Refining a nanobody against a Haladaptatus beta-helix protein

The target is a right-handed parallel beta-helix repeat-containing protein from an unclassified Haladaptatus, and the sequence used may be just one domain of it.

Target sequence: MISSPGTYHITQDIQGGQLAKSCITINASHVTLNGRDHIIIGRGVTDSTAILIQNRMGITDVSVNSVRIRRWNRGVHIVNASQVTVQNVDAWLNAEGVTVWNSSEIKIVGGRLTRNLIGLVVDDSSSQIAVSKAHIEQNQINVDWAYNRSETKTTSNS

The site was made mostly of loops, with a few strand positions. It included the acidic D47, E96 and D144, the basic R71, R74 and R115, and the nonpolar L117, I118 and I141. The binder was a 126-residue nanobody, numbered here sequentially along its chain, with no antibody numbering scheme.

Starting nanobody: QVQLVESGGGPVEAGGSLRLSCAASGRTDTILLMAWFRQAPGKEREFLSVLLTFRDYPSIADSVKGRFTMSRDPAKITVYLQMNGLKPEDTAVYYCAAPGPGSTFSDLNENGFADWGQGTQVTVSS

The two are predicted to dock like this:
């Protein structure tokens, strides 16, 4: 669990356990997580999450960079957060690649969300979701979202 | 094991509506998601929608978004597919499915779903 501000690094590949819970939980603001291109491999357990960003009091200013994620119910799950950047994250063979719930000012920059059941999930209470230079393709559903009427963003799939 | 039974199919005129049901029985306490598929004659099976039990809303494939929606009876493991604005190209056998024990949810083709109903025919006439 990452419970204080700072820059954190993944230093080796990670195999998830058999429990329906998160592998890495970020419950503090002002956190940078550098994956260093390591892989976080789950066991396909329902309700499991590779990287959870959540605190009941809210979270702001978090980045998750350069990590590879497969075989989770949710790859990156962002909850009650703002100003979150998911950069150069590769997520494949998950049920949901990146899931955004009740959050705002979320940027997905680069990386690949491919061959998931759902690439990107955005609930209808979330807003200001920007996707640039990310490949969100070859999922059963590439993006499942509801934008509110005050926000419209163009995705880049190159 | 889980048994899935679809119902509610049949003939319908173009522009009409149908509501399909999928009733689950057996060891239903382990079902964490259910999905709808369809297969038209001579075509590959097509994913339509999924409802994960921990989510309040379904995810719907782009090809039918705006016309089809999925829901669940909160008291039972029964899911529904509401189909509006039906077109002749919606003619197919409709299946519900659930992942089996030990399957990963990451496999988006039919190999990741172990429990299938027998299907219900929907025929849309012009």
């Amino acid at each position: 669990m990452i419970s204080s501000p700072g820059t954190y690094h993944i230093t080796q590949d990670i195999q998830g356990g058999q429990l329906a819970k998160s592998c890495i939980t970020i419950n503090a603001s002002h956190v940078t997580l550098n994956g260093r291109d390591h892989i976080i491999i789950g066991r396909g357990v329902t309700d499991s999450t590779a990287i959870l960003i959540q605190n009941r009091m809210g979270i702001t200013d978090v980045s998750v960079n350069s990590v590879r994620i497969r075989r989770w119910n949710r790859g990156v799950h962002i909850v009650n957060a703002s100003q979150v950047t998911v950069q150069n994250v590769d997520a494949w063979l998950n049920a949901e690649g990146v899931t955004v719930w009740n959050s705002s000012e979320i940027k997905i920059v680069g990386g690949r969300l491919t061959r998931n059941l759902i690439g990107l999930v955005v609930d209808d209470s979330s807003s200001q979701i920007a996707v640039s230079k990310a490949h969100i393709e070859q999922n059963q559903i590439n993006v499942d979202w509801a934008y509110n009427r005050s926000e419209t963003k163009t995705t880049s799939n190159s | 094991q889980v048994q899935l039974v679809e119902s509610g199919g049949g003939p319908v005129e173009a522009g009409g509506s149908l509501r399909l049901s999928c009733a689950a029985s057996g060891r239903t306490d382990t079902i964490l998601l259910m999905a709808w598929f369809r297969q038209a004659p001579g075509k590959e099976r097509e994913f339509l929608s999924v409802l994960l039990t921990f989510r309040d809303y379904p995810s719907i494939a782009d090809s039918v978004k705006g016309r089809f929606t999925m829901s669940r009876d909160p008291a039972k493991i029964t899911v529904y597919l509401q189909m509006n604005g039906l077109k002749p190209e919606d003619t197919a056998v409709y299946y519900c499915a659930a992942p089996g024990p030990g399957s990963t949810f990451s496999d988006l083709n039919e190999n990741g779903f172990a429990d299938w109903g027998q299907g219900t025919q929907v025929t849309v006439s012009s």

All structures and binding effects described here were computed, and none is an experimental finding. Each step changed the best design so far, called the parent, and was judged against it.

The first step combined R55K in CDR2 with F105W in CDR3. The binder's R55 had formed salt bridges with the target's E96 and D144, while F105 lay against T46 and A95. Predicted affinity probably decreased, and the parent was kept. The variant could not be placed reliably on the target. Lysine may bridge separate carboxylates less well than arginine, or tryptophan may have been too bulky, but the effects could not be separated.

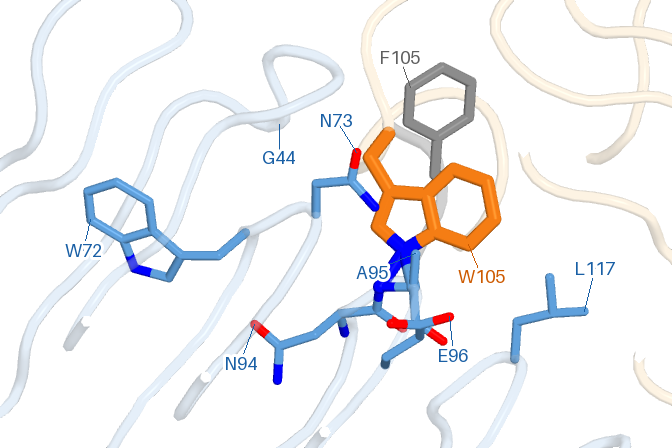
F105W near target residues N73, N94 and A95, with the old side chain gray, the new one orange and the target's residues blue. Here and below, any dashes link polar atoms that lie close in one sampled model; some don't hold up in repeat predictions, and the text doesn't count them.

Next came L108P and N109G in CDR3. L108 had rested on the target's L117 and made a backbone hydrogen bond to Q140, which N109 only grazed. The pair was strongly favored by the calculation and became the parent. P108 kept the hydrogen bond and lay against R115, G109 still only brushed Q140, and the binder's F54 gained contact with D47. A rigid proline followed by an adaptable glycine may have suited the turn of this loop.

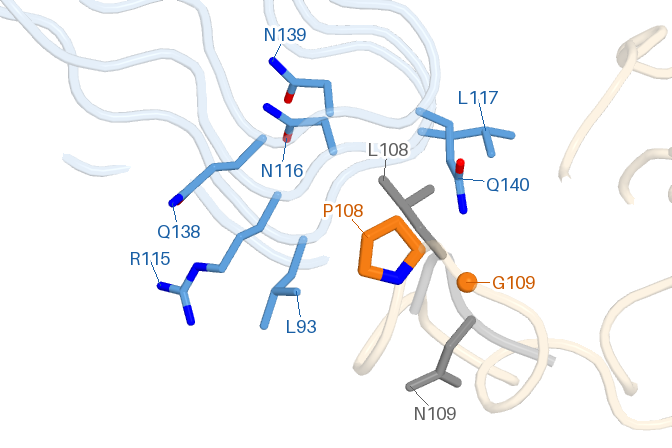
L108P and N109G beside target residues R115, L117 and Q140.

F54N in CDR2 and F105E in CDR3 then replaced aromatic rings with polar groups. In the parent, F54 touched the target's D47, and F105 touched N94 and A95. The variant was predicted to bind far worse and was dropped. No dependable pose emerged, perhaps because one or both rings supplied surface that the smaller replacements could not.

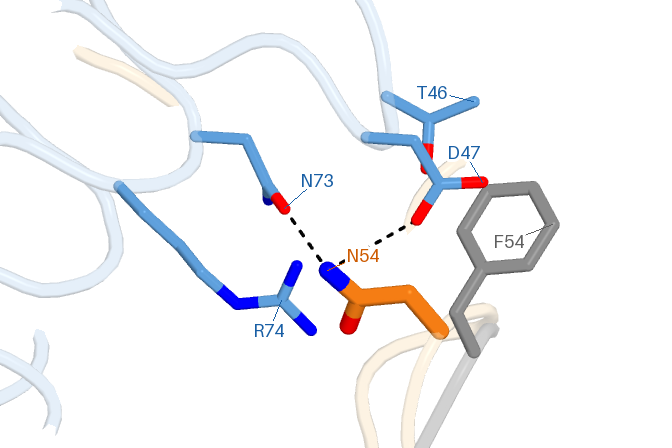
F54N with target residues T46, D47, N73 and R74.

The following step, F54Y, added a hydroxyl to the ring that lay on the target's D47. Predicted affinity increased, and the change was carried forward. Y54 settled against D47, N73, R74 and E96, hydrogen bonding to E96 and to the backbone of N73. Tyrosine probably suited this polar patch because it offers a flat packing surface and a hydrogen-bonding tip together.

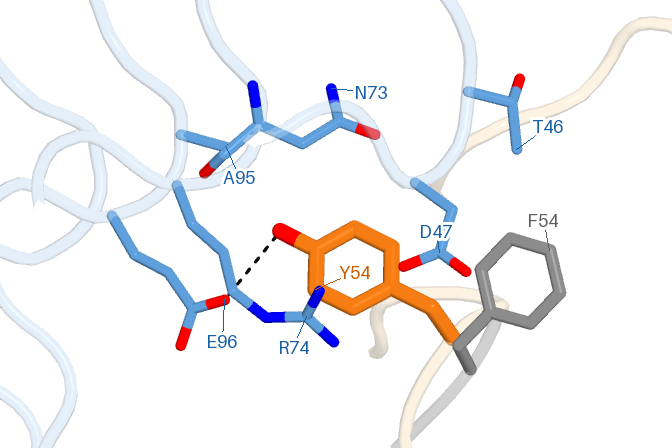
F54Y among target residues D47, N73, R74 and E96.

P108L restored the original leucine while leaving G109 in place. The proline had been in contact with the target's R115 and hydrogen bonded through its backbone to Q140. The calculation strongly disfavored the reversal, so proline stayed. L108 only skimmed R115 and N116, the bond to Q140 was gone, and the binder's F105 lost N94. This showed that proline mattered when followed by glycine, plausibly by holding the backbone in position.

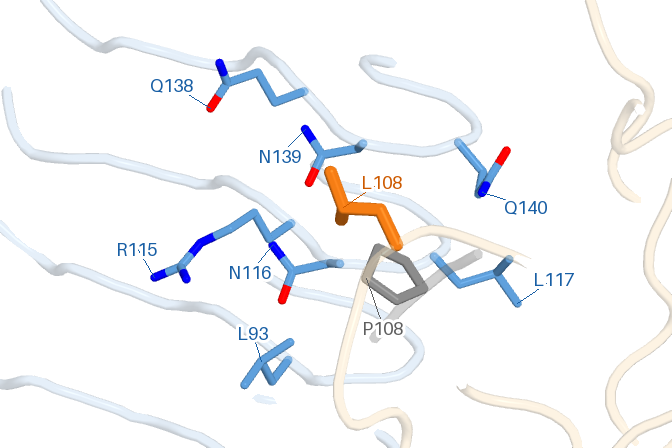
P108L near target residues R115, N116, L117 and Q140.

D56N removed a negative charge from a CDR2 residue that had no stable contact with the target. Predicted affinity was essentially unchanged, and the parent was retained. N56 found no lasting partner either, which probably explains why the charge mattered so little.

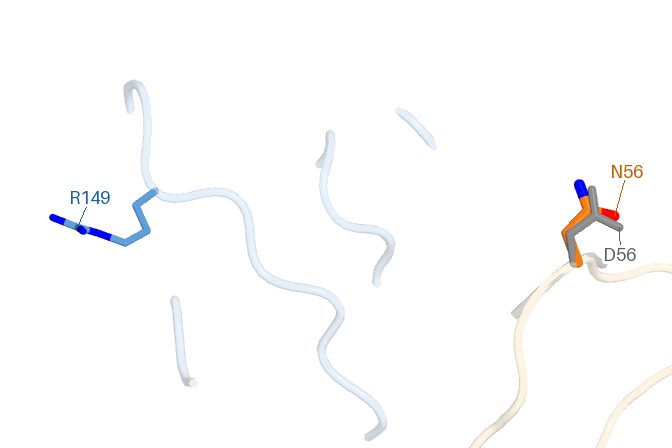
D56N shown with the target's R149.

The next step joined Y57R in CDR2 with T104V, S106E and G112A in CDR3. Y57 had lightly touched the target's V121, D123 and A146, and T104 had lain against G44 and R71, hydrogen bonding to the latter. S106 grazed L93, and G112 had no consistent contact. This design was predicted to bind better and became the parent.

R57 formed a salt bridge with the target's D144 and rested on A146. V104 gave up the threonine's contacts and merely brushed A95, E106 still grazed L93, and A112 stayed clear. Elsewhere, the binder's F105 left A95 for G44 and R71, K65 gained a hydrogen bond to the backbone of W145, and L32 loosened from T46. The new charge pair is an appealing explanation, although no change in this group was tested alone.

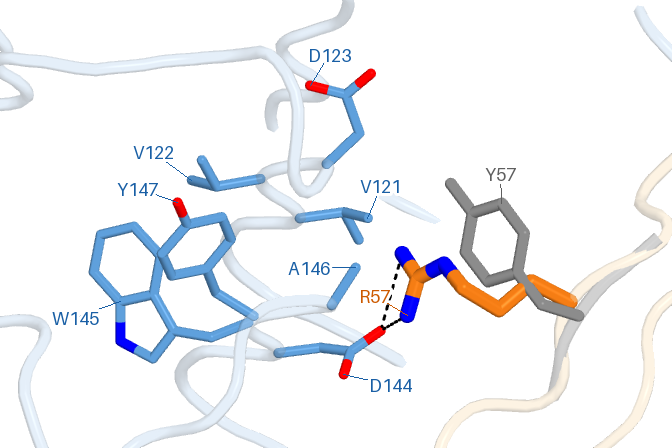
Y57R beside target residues V121, D123, D144 and A146.

R57H was then paired with P108Q. R57 had engaged the target's D144 and A146, while P108 now lay along R115, N116 and L117 and retained its bond to Q140. Predicted affinity decreased sharply, and neither change was kept. H57 made no lasting contact, Q108 held only R115, and the binder's L52 lost E96. A new salt bridge from the binder's E106 to R71 and renewed packing of L32 on T46 did not compensate. Histidine, short and usually neutral, was probably a poor partner for D144, and glutamine lacks proline's rigidity.

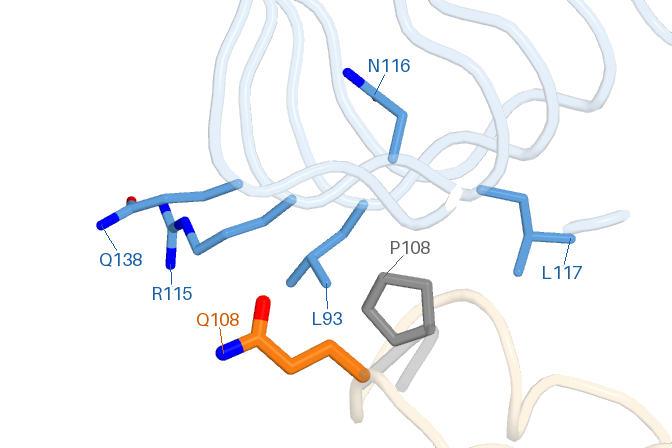
P108Q with target residues R115, N116 and L117.

Y54R put a positive charge in place of the tyrosine that lay against the target's D47, N73, R74 and E96. The variant was predicted to bind worse and was set aside. R54 did form a salt bridge with D47, but it also came close to the positively charged R74, and the tyrosine's hydrogen bonds were lost. On a patch of mixed charge, attraction to one neighbor may be offset by repulsion from another.

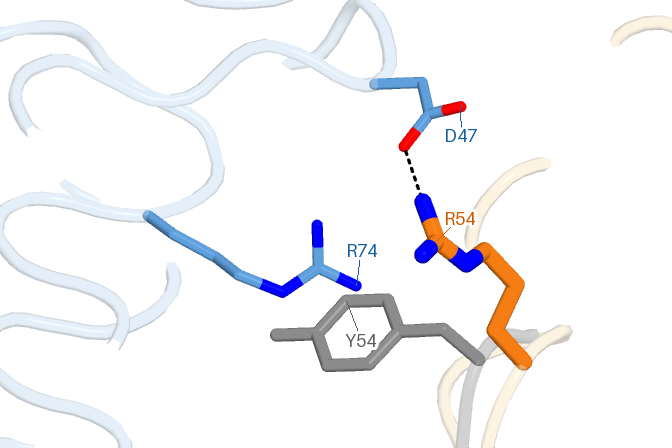
Y54R near target residues D47 and R74, with the old binder laid onto the new pose.

F105W was tried by itself, enlarging a ring that sat on the target's G44, R71 and N94. It was disfavored by the calculation, and phenylalanine remained. W105 kept the same neighbors and even added a hydrogen bond to the backbone of W72, so the contacts do not explain the result. The larger ring may have carried a cost in fit.

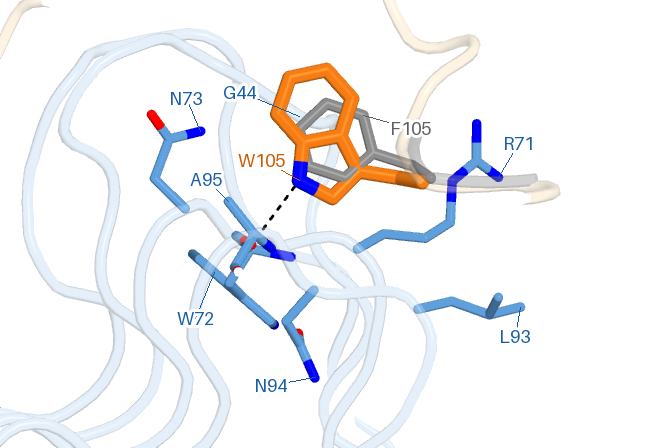
F105W among target residues G44, R71, W72 and N94.

Another step combined R57E with G109A. R57 had been paired with the target's D144 and packed against A146, whereas G109 made only slight contact with Q140. Predicted affinity fell steeply, leaving the parent in place. Neither new residue held a contact, and the binder's P108 lost L117, though F105 regained A95. Glutamate would be expected to repel D144, and alanine may also have disturbed the turn after the proline.

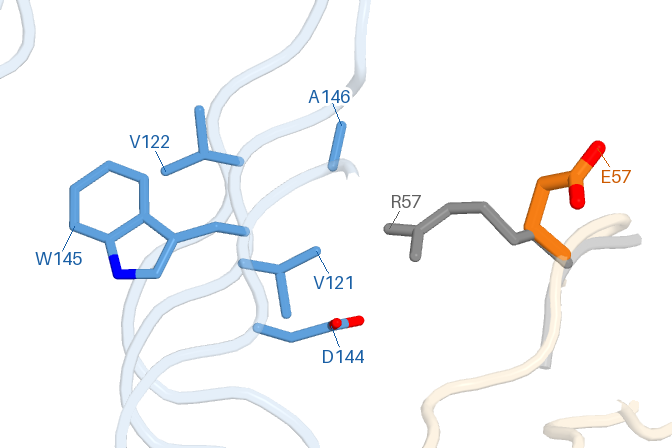
R57E beside target residues D144, W145 and A146.

Y54H placed a smaller ring where tyrosine had hydrogen bonded to the target's E96 and the N73 backbone. The calculation disfavored it, and Y54 was retained. H54 only brushed D47 and R74, while the binder's F105 picked up W72. Histidine is both aromatic and polar, but it was probably too short to reach the tyrosine's partners.

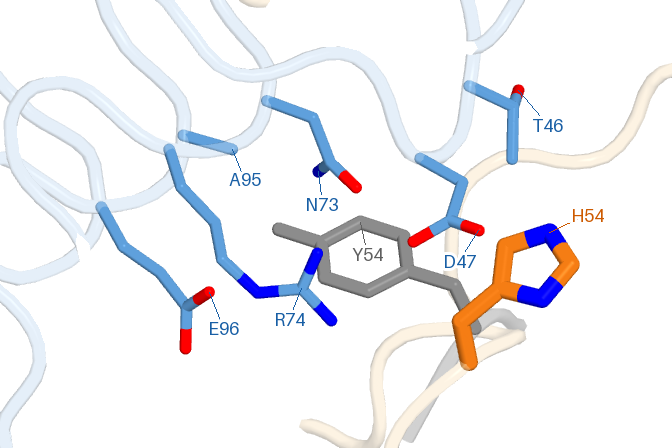
Y54H with target residues D47, N73, R74 and E96.

L32I in CDR1, R55G and R57I in CDR2, and D107S in CDR3 were introduced together. L32 had grazed the target's T46 and N73, and D107 had grazed L93. R55 had salt bridges to E96 and D144, and R57 to D144. The design was predicted to bind much worse and was discarded. It had no trustworthy pose. Removing both arginines from an acidic patch is the likeliest cause, though the other changes may have contributed.

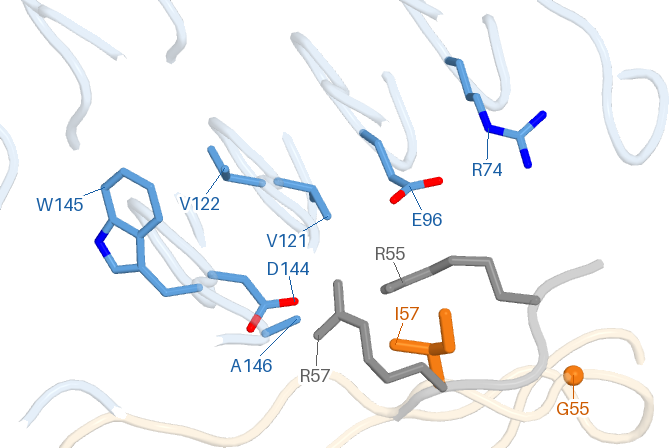
R57I and R55G near target residues E96, D144 and A146, with the variant laid onto the earlier design's pose.

L32S was next combined with Y54L. L32 had sat at the fringe of the target's T46 and N73, while Y54 spanned D47, N73, R74 and E96. Predicted affinity decreased, so the parent stood. S32 settled against T46 and the binder's F105 reached A95, but L54 kept only D47. Leucine has neither a flat ring nor a hydroxyl, and their loss probably outweighed those gains.

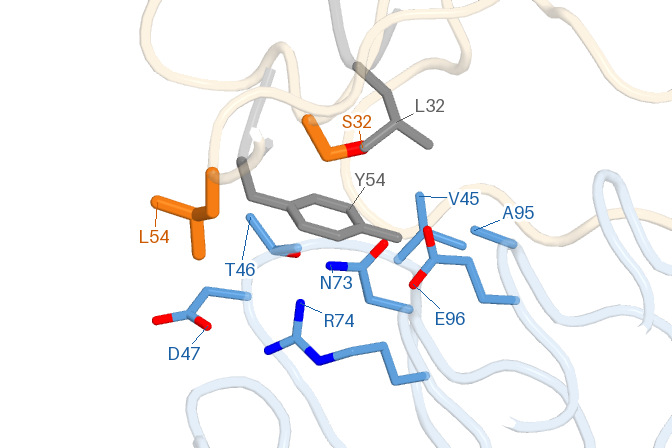
Y54L and L32S with target residues T46, D47, N73, R74 and E96.

R57G and P108E removed the arginine paired with the target's D144 and the proline lying along R115, N116 and L117. This variant was predicted to bind worse and was not adopted. G57 had no stable contact, and E108 touched R115 without forming a salt bridge or keeping the bond to Q140. Several other contacts shifted, with the binder's V104 gaining L117 as V50 lost it. Either change could account for the decline.

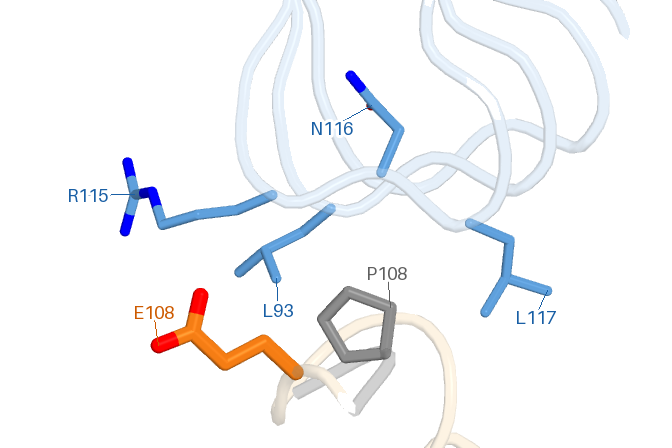
P108E beside target residues R115, N116 and L117.

L33S shortened a CDR1 residue that had only lightly touched the target's L117. Predicted affinity went down, and leucine was kept. S33 made no consistent contact. So small a loss at the interface hardly explains the outcome, and the leucine may instead have supported the binder's own loops.

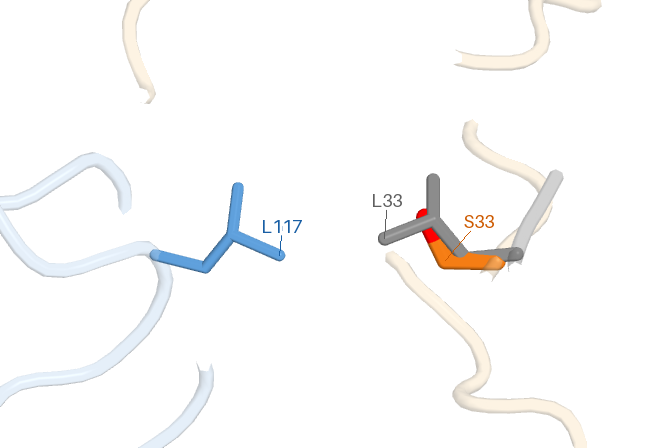
L33S shown with the target's L117.

L52A, Y54F and S59V in CDR2 were made along with P108A. L52 had rested on the target's E96, Y54 had hydrogen bonded to E96 and N73, S59 to D144, and P108 to Q140 through its backbone. The combination was heavily disfavored by the calculation and was dropped. It could not be positioned with confidence. The loss of hydroxyls at 54 and 59 may have compounded reduced packing at 52 and a looser CDR3.

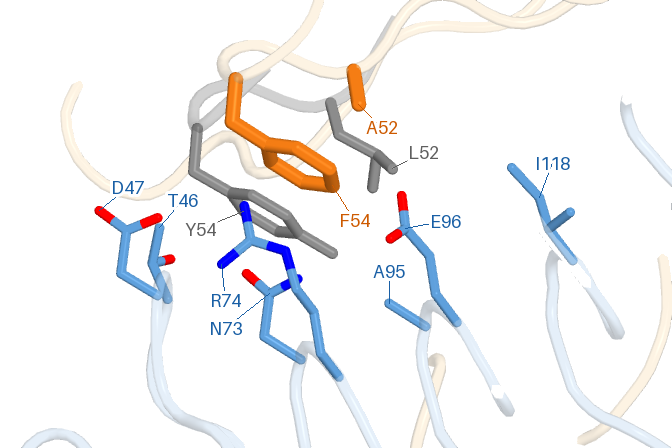
Y54F and L52A near target residues D47, N73, R74 and E96.

P108L was then tested together with A114D in CDR3. P108 had contacted the target's R115, N116, L117 and Q140, while A114 had no steady partner. Predicted affinity decreased, and the parent was again retained. L108 held only R115, D114 made no lasting contact, and the binder's K65 lost its bond to the W145 backbone. The result agreed with the earlier preference for proline, although an effect of A114D could not be excluded.

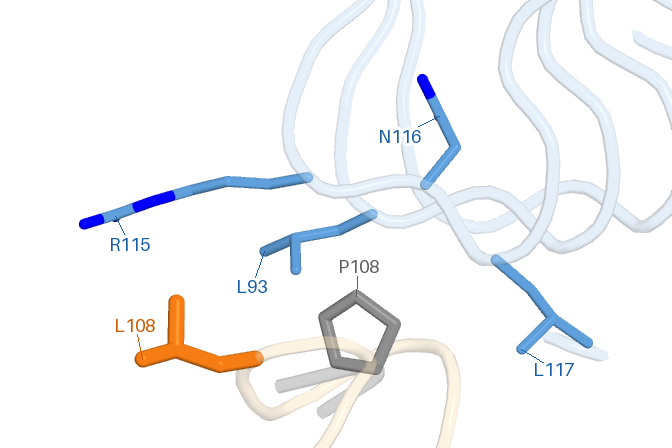
P108L with target residues R115, N116 and L117.

The best design overall carried F54Y, Y57R, T104V, S106E, L108P, N109G and G112A. It was predicted to bind far better than the starting nanobody, and its modelled interface was moderately confident.

Final nanobody: QVQLVESGGGPVEAGGSLRLSCAASGRTDTILLMAWFRQAPGKEREFLSVLLTYRDRPSIADSVKGRFTMSRDPAKITVYLQMNGLKPEDTAVYYCAAPGPGSVFEDPGENAFADWGQGTQVTVSS

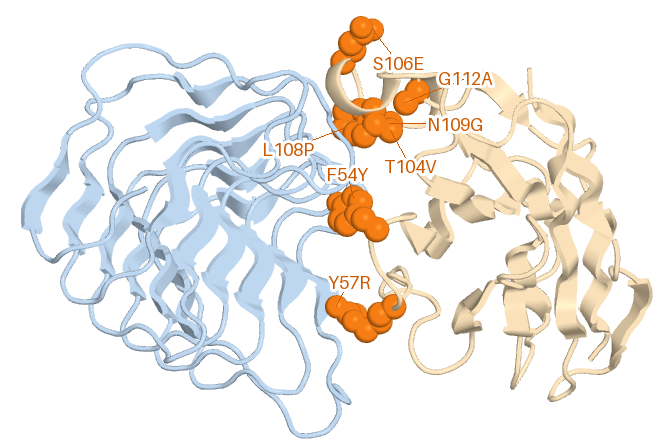
The whole final complex, with the target pale blue, the binder pale orange and side chains that differ from the start as orange spheres.

For this target, the predictions favor tyrosine at binder position 54, where a neutral ring can cover the mixed charges of D47, R74 and E96 and hydrogen bond to E96 and N73. In CDR3 they favor phenylalanine at 105 against G44, R71 and N94, and proline at 108 along R115 to L117, with its backbone bonded to Q140. They also favor positive side chains facing the target's E96 and D144, supplied by R55, R57 and K65 and joined by the S59 hydroxyl, though these were never tested singly. The binder's F47, V50 and L52 added nonpolar packing on I141, L117 and E96, respectively.

The calculations argue against arginine or smaller side chains at 54, tryptophan at 105, serine at 33, and combinations that remove either arginine or the proline. An added salt bridge or hydrogen bond did not by itself raise predicted affinity, so each new contact should be weighed against what it displaces.